Q: What surface does this minibinder cover on its target, a DUF4262 domain-containing protein from Vibrio?

The target: MERFKVVDSISKSLDRGEATFIMTASPKGNDYVYSVGLSVSTDNQFEIALTGLSPDQMHFFGNHFAKHLKERVIELDEPITYVEEVFNVPVALVKVSQDCMLDGTFTVAETTLGMNEKQIPMFQLVLPDPNGRFPWQEGVDAKWKLYQSIFFDVAQFEKLYN

The starting binder: MKTEKELLREVYKVGGEKGIVVNASLLTFNGHEYVYKSDPAEDDIEYLERFLSKLDEGAQLDMILLYDPELDKNVRFDDSEVALEYLKS

Co-folded model of the target and the binder:
């Protein structure tokens, strides 16, 4: 009963038109955050995930982006959507791989929202390095590429954009 | 008889012996999630024990996902003893 208080809190937030961000940690590193409810509480039919920053920073940037999604619909481009109006630098949205959607990476969002059954996608909000380069671009900062884990097949994008 | 921690540790051990990827998540009342996805090439007993120690700190098992790469099949459990029985069957 009490072991699912987090799930009950998420349901109450959704009833108020609010999304929740799940903070996920692993002993291997690669901490990340992901949304539960943006696809329900906004006119944007996707959820977002972030990594590569401190927990507080990921939560802050996630909520800041979520606020934008409540006010605007983002038109998604394939395979990469660049978003220039939310932060003082361009960021990117890239669809998360099917493997990550099926392997439990976003389990609270998947089970709460029925994402796989309803075909609701997760998008990674990808930050550029200090020189404005994204992980798929030649010359991206190697430490930045290491810190920001990728939930999609970056090799395919490297082939397209290099 | 066996604690959740002991059962879950055994799930990772038996899964590894059978080439099954074990991915479990633990939830706390403060809304944090802890995960550990096994990888025979990169796993370290210290990492597994650090993950399991969250059970001593009040985290509770949320799910166990067992992935058989030869069958490309996932099976989901919410109970360590049931997951362990599946692995041994």
């Amino acid at each position: 009963m009490e072991r699912f208080k987090v799930v009950d809190s998420i349901s109450k937030s959704l009833d108020r038109g609010e999304a929740t961000f799940i903070m996920t940690a692993s002993p291997k590193g690669n901490d990340y955050v992901y949304s539960v409810g943006l696809s329900v509480s906004t006119d944007n039919q996707f959820e977002i995930a972030l990594t590569g920053l401190s927990p507080d920073q990921m939560h802050f940037f996630g909520n800041h982006f979520a606020k934008h999604l409540k006010e605007r619909v983002i038109e998604l481009d394939e395979p990469i959507t660049y978003v220039e109006e939310v932060f003082n630098v361009p960021v990117a949205l890239v669809k998360v791989s099917q493997d990550c959607m099926l392997d439990g990476t976003f389990t609270v969002a998947e089970t709460t929202l029925g994402m796989n059954e309803k075909q609701i996608p997760m998008f990674q909000l990808v930050l550029p390095d200090p020189n404005g380069r994204f992980p798929w671009q030649e010359g991206v900062d190697a430490k930045w590429k290491l810190y920001q884990s990728i939930f999609f097949d970056v090799a395919q994008f490297e082939k397209l954009y290099n | 008889m066996k604690t959740e921690k002991e059962l879950l540790r055994e799930v990772y051990k038996v899964g590894g012996e059978k080439g099954i990827v074990v991915n479990a998540s633990l939830l706390t009342f403060n809304g944090h999630e802890y995960v550990y996805k096994s990888d025979p090439a990169e796993d370290d007993i210290e990492y597994l024990e650090r993950f399991l120690s969250k059970l001593d700190e009040g985290a509770q098992l949320d799910m166990i996902l067992l992935y058989d790469p030869e069958l490309d099949k996932n099976v989901r459990f919410d109970d360590s003893e049931v997951a362990l029985e599946y692995l041994k069957s």

A: It covers a target strand and the loop after it, along with nearby helical segments and the N-terminal region. The binder's second strand pairs with the backbone of target Met23 and Ala25, and its second helix lies against target Pro27 and Lys28. Every structure and binding outcome here is computed, not measured.

Q: Would R50M be worth keeping for binding?

A: Not especially; predicted binding barely changes. Arginine and methionine at this position in the binder's second helix both rest against target Pro27. A backbone hydrogen bond from binder Leu61 to target Arg3 drops out, and the starting design remains the incumbent.

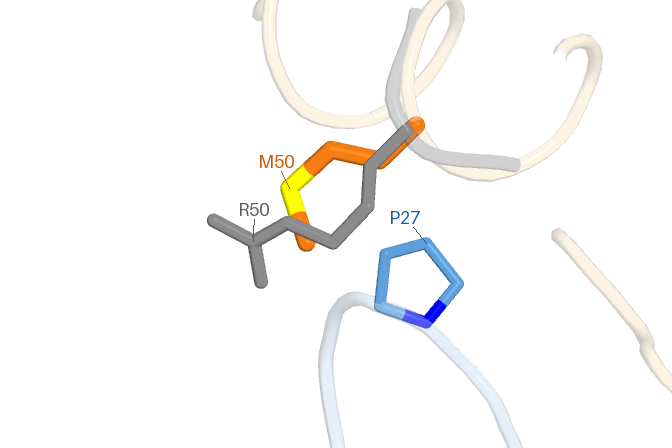
R50M beside target Pro27, with the old side chain in gray, the new one in orange and target residues in blue. Dashes in these pictures mark polar contacts in a single prediction; the text follows the consensus of the predictions, so the two can differ.

Q: Could L61V cost the binder some of its grip?

A: No, the modelled grip stays as before. In the binder's third strand, Leu61 makes a backbone hydrogen bond to target Arg3, whereas valine only grazes that residue. The bond appears dispensable, and the incumbent stays.

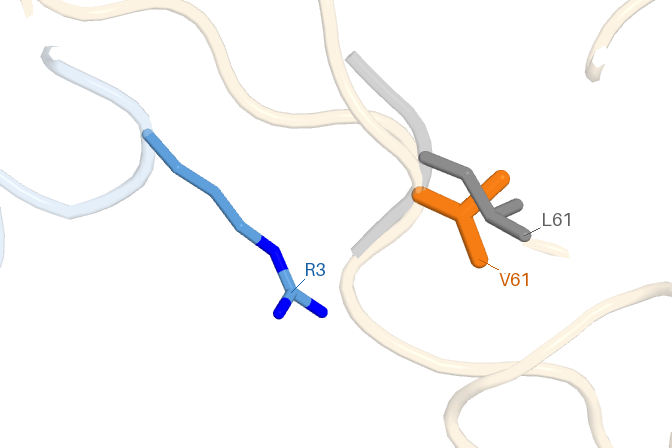
L61V beside target Arg3.

Q: Is the Y47V variant worse at binding than the incumbent?

A: Yes, it is predicted to be worse, and it is set aside. Tyr47, in the binder's second helix, lies against target Pro27 and Lys28. Valine keeps only the proline contact, and the bond from binder Leu61 to target Arg3 also goes. Since that bond is lost harmlessly in other variants, the likelier cause is that valine cannot cover the loop as a broad aromatic ring does.

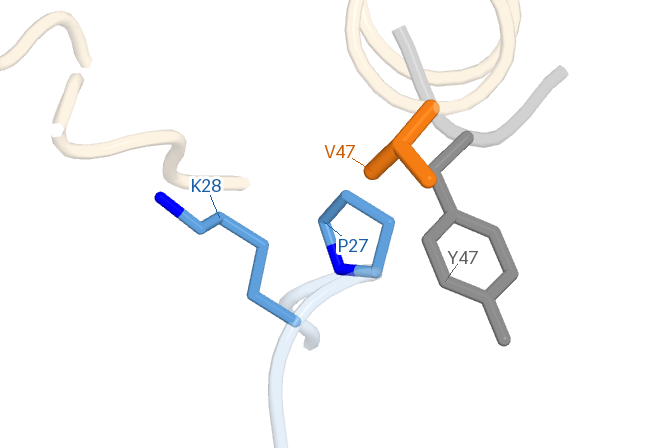
Y47V with target Pro27 and Lys28.

Q: Would Y47E, at the same position, be worth adopting?

A: No, predicted binding declines sharply, so tyrosine stays. The variant cannot be placed reliably on the target, which leaves the glutamate's contacts unknown. Plausibly, a charged group that prefers water is a poor substitute for a ring lying across target Pro27 and Lys28, despite the lysine's opposite charge.

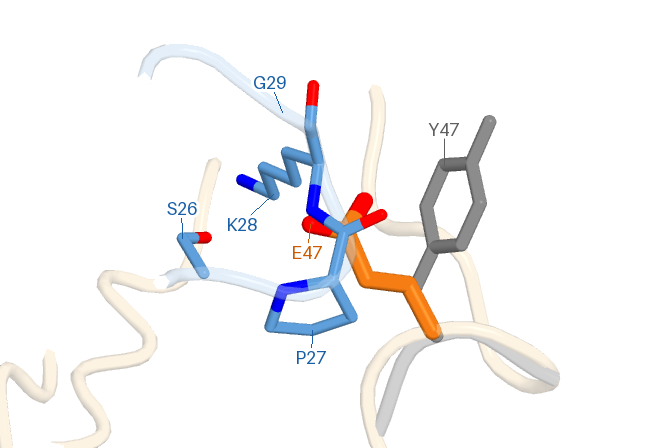
Y47E laid onto the earlier design's pose, with target Ser26, Pro27, Lys28 and Gly29.

Q: Might N74Y loosen the binder's hold?

A: No, the predicted hold tightens, and this variant becomes the incumbent. Asn74, in the binder's fourth strand, only brushes target Leu102, while tyrosine settles against both Leu102 and Asp103. The larger side chain may help by reaching more of this patch.

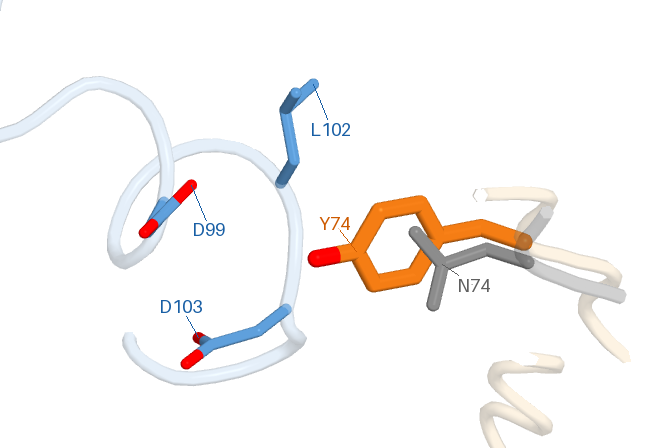
N74Y with target Asp99, Leu102 and Asp103.

Q: Does the D62F variant bind less well than this new incumbent?

A: No, it is predicted to bind better, and D62F is carried forward with N74Y. Asp62, in the binder's third strand, forms a salt bridge with target Arg3. Phenylalanine gives that up and nestles among target Phe4, Val7, Thr107, Val108 and Thr111. Their ring and methyl groups offer a largely nonpolar surface, and burying it is probably worth more than the charge pair.

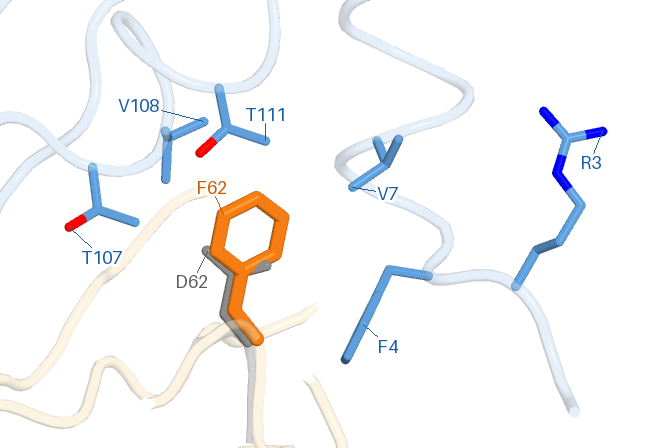
D62F with target Arg3, Phe4, Val7, Thr107, Val108 and Thr111.

Q: Is there anything to gain from F51V?

A: Not much; computed binding is about level, so the incumbent stands. Either side chain reaches target Pro27 from the binder's second helix. Elsewhere, binder Arg76 gains a hydrogen bond to target Thr111, while binder Tyr36 and Met63 lose contact with target Pro27 and Thr107, respectively. A ring seems less necessary here than at binder position 47.

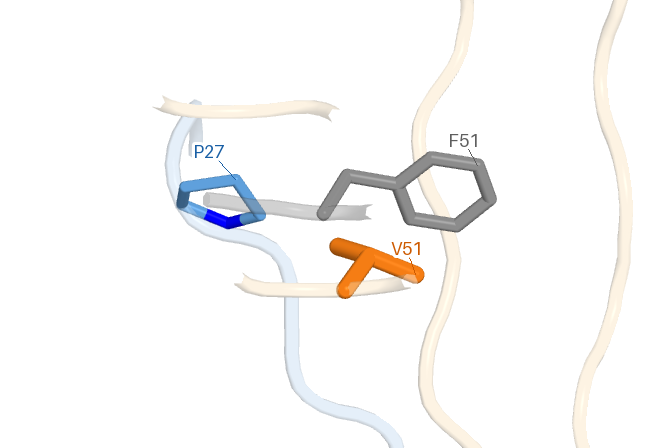
F51V beside target Pro27.

Q: Could F29D and L65V together weaken the grip?

A: No, the modelled grip strengthens, and both join the incumbent. In a binder loop, Phe29 skims target Lys5 and Val6, whereas aspartate sits against Lys5. The opposite charges may suit each other, though no salt bridge appears. In the binder's third strand, valine keeps Leu65's contact with target Asp103 and adds Gly104.

Binder Leu27 also gains contact with target Phe4, while binder Phe62 and Met63 lose target Val7 and Thr107, respectively. Because the replacements arrive together, neither can take the credit alone.

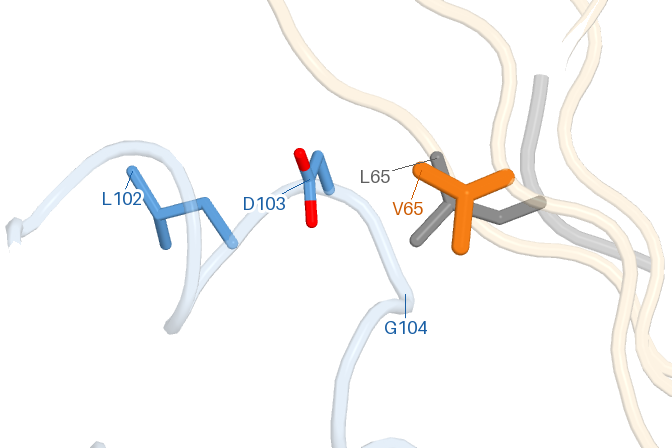
L65V with target Leu102, Asp103 and Gly104.

Q: Is the R50K variant a poorer binder than the incumbent?

A: No, it is predicted to be equivalent, and arginine is retained. Lysine lies against target Pro27 just as arginine and methionine do. All have a long hydrocarbon stretch, which may be all that this contact uses.

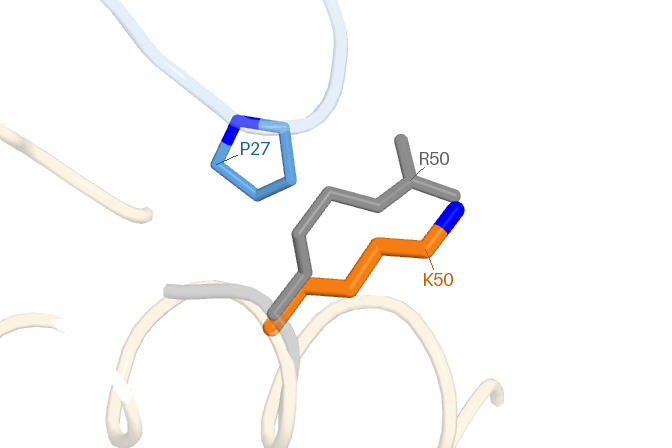
R50K beside target Pro27.

Q: Would Q60W earn a place in the design?

A: Not especially; expected binding hardly moves, and it is left out. Gln60, in the binder's third strand, already rests on target Phe4. Tryptophan does the same, with no new partner for its extra bulk.

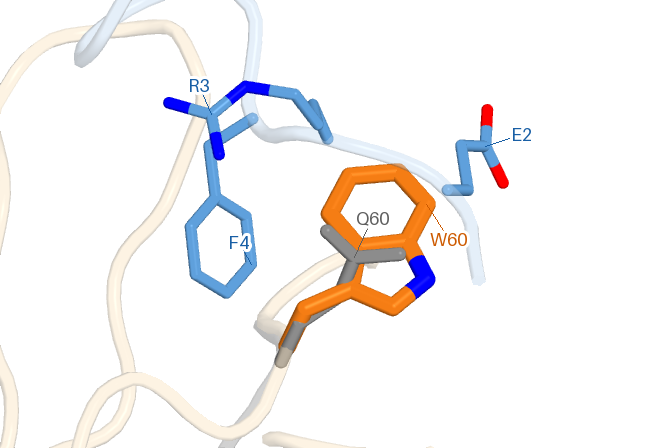
Q60W with target Glu2, Arg3 and Phe4.

Q: Could E42Q reduce the binder's hold?

A: No, the predicted hold is much the same, and the incumbent is unchanged. Neither glutamate nor glutamine in this binder loop keeps a consistent contact with the target, which probably explains why removing the charge matters so little.

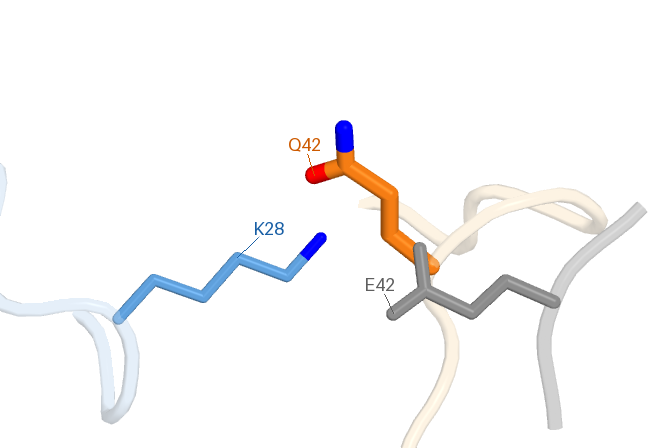
E42Q with target Lys28.

Q: Does the Y74T variant fall behind the incumbent?

A: No, the two are comparable in predicted binding, and tyrosine stays. In the incumbent, binder Tyr74 hydrogen-bonds to target Asp99 and lies against Leu102 and Asp103, while threonine only brushes Leu102. The contacts do not explain why tyrosine beats asparagine earlier yet ties with threonine now, so the ring cannot be called essential.

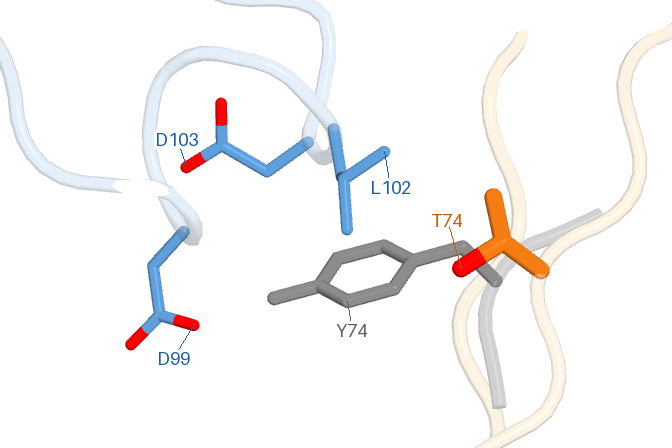
Y74T with target Asp99, Leu102 and Asp103.

Q: Would binding benefit from Q60G?

A: Not noticeably in the predictions, so glutamine remains. Glycine gives up most of the contact with target Phe4, while binder Asp29 gains a hydrogen bond to the backbone of target Lys5. With both tryptophan and glycine tolerated, this side chain seems to contribute little.

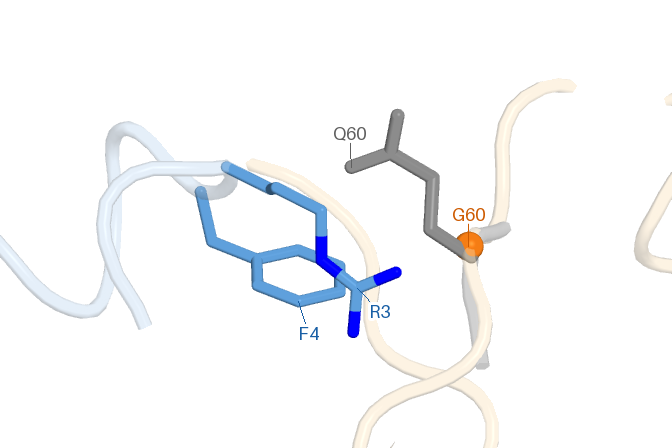
Q60G with target Arg3 and Phe4.

Q: Might F62L give up some grip?

A: No, the computed grip holds steady, and the incumbent keeps phenylalanine. Leucine still meets target Phe4, Thr107 and Val108, but not Thr111. Binder Ser25 and Glu33 gain hydrogen bonds to target Thr107, with Ser25 also resting against it. Meanwhile, binder Asp29 loses contact with target Lys5, and binder Gly31 loses its backbone bond to target Met23. The patch apparently needs a sizeable nonpolar side chain, aromatic or not.

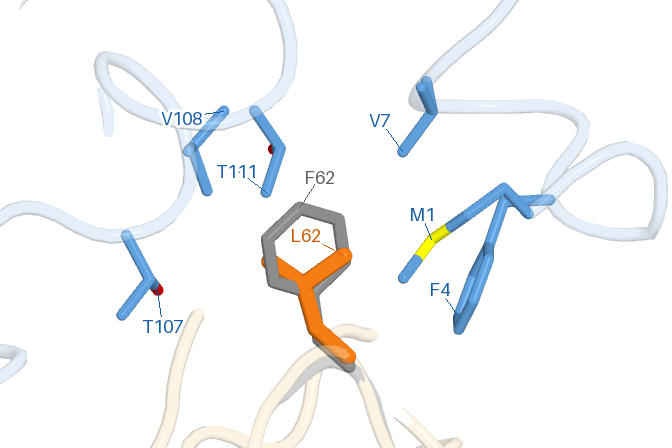
F62L with target Phe4, Val7, Thr107, Val108 and Thr111.

Q: Is the V35N variant worse at binding than the incumbent?

A: No, it is predicted to be on a par, and it is not adopted. In the binder's second strand, asparagine trades valine's contact with target Thr24 for a hydrogen bond to target Tyr32, and binder Met63 regains target Thr107. The backbone bonds to target Ala25 and Ser26 persist, which may be why the exchange is tolerated.

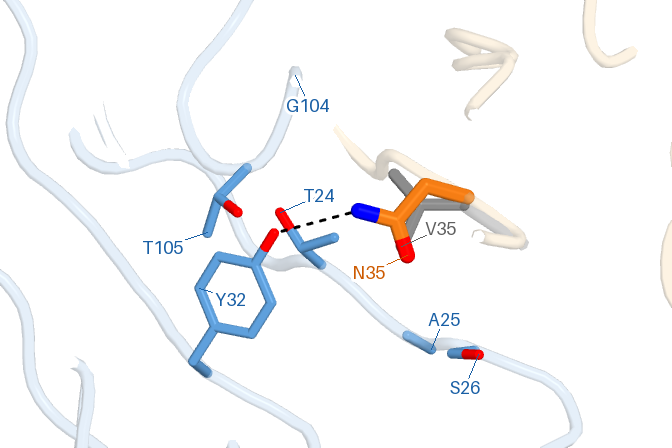
V35N with target Thr24, Ala25, Ser26 and Tyr32.

Q: Which design comes out best overall?

A: The one carrying F29D, D62F, L65V and N74Y. It is predicted to bind far better than the start, and its interface is modelled with confidence.

Its sequence: MKTEKELLREVYKVGGEKGIVVNASLLTDNGHEYVYKSDPAEDDIEYLERFLSKLDEGAQLFMIVLYDPELDKYVRFDDSEVALEYLKS

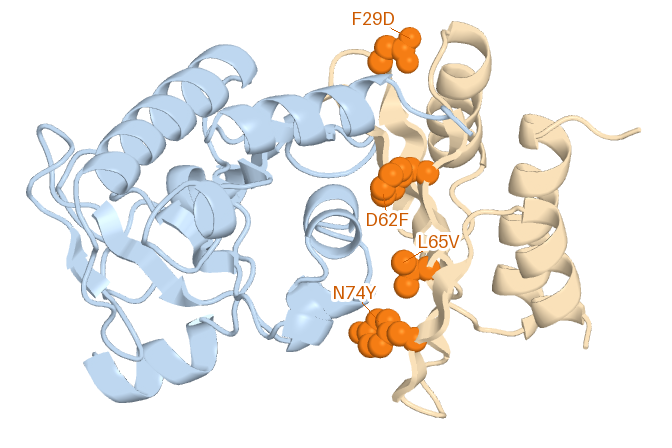
The whole final complex, with the target in pale blue, the binder in pale orange and side chains that differ from the start as orange spheres.

Q: What does this target want from a binder?

A: The predictions favor a large nonpolar side chain at binder position 62, phenylalanine or leucine, against target Phe4, Thr107 and Val108. They also favor keeping binder Tyr47 across target Pro27 and Lys28. Binder Asp29 and Val65 are supported as a pair, facing target Lys5 and the Asp103 region. At binder position 74, tyrosine improves on asparagine, though threonine does as well in the later design.

Around these, the modelled interface keeps its strand pairing, from binder Gly31, Glu33 and Val35 to target Met23 and Ala25. Salt bridges join binder Lys37 to target Asp103 and binder Arg76 to target Glu110, although no replacement tests them. Binder positions 35, 42, 50, 51, 60 and 61 tolerate the replacements tried. What the predictions advise against is valine or, especially, glutamate at binder position 47, and aspartate at position 62, even with a salt bridge on offer.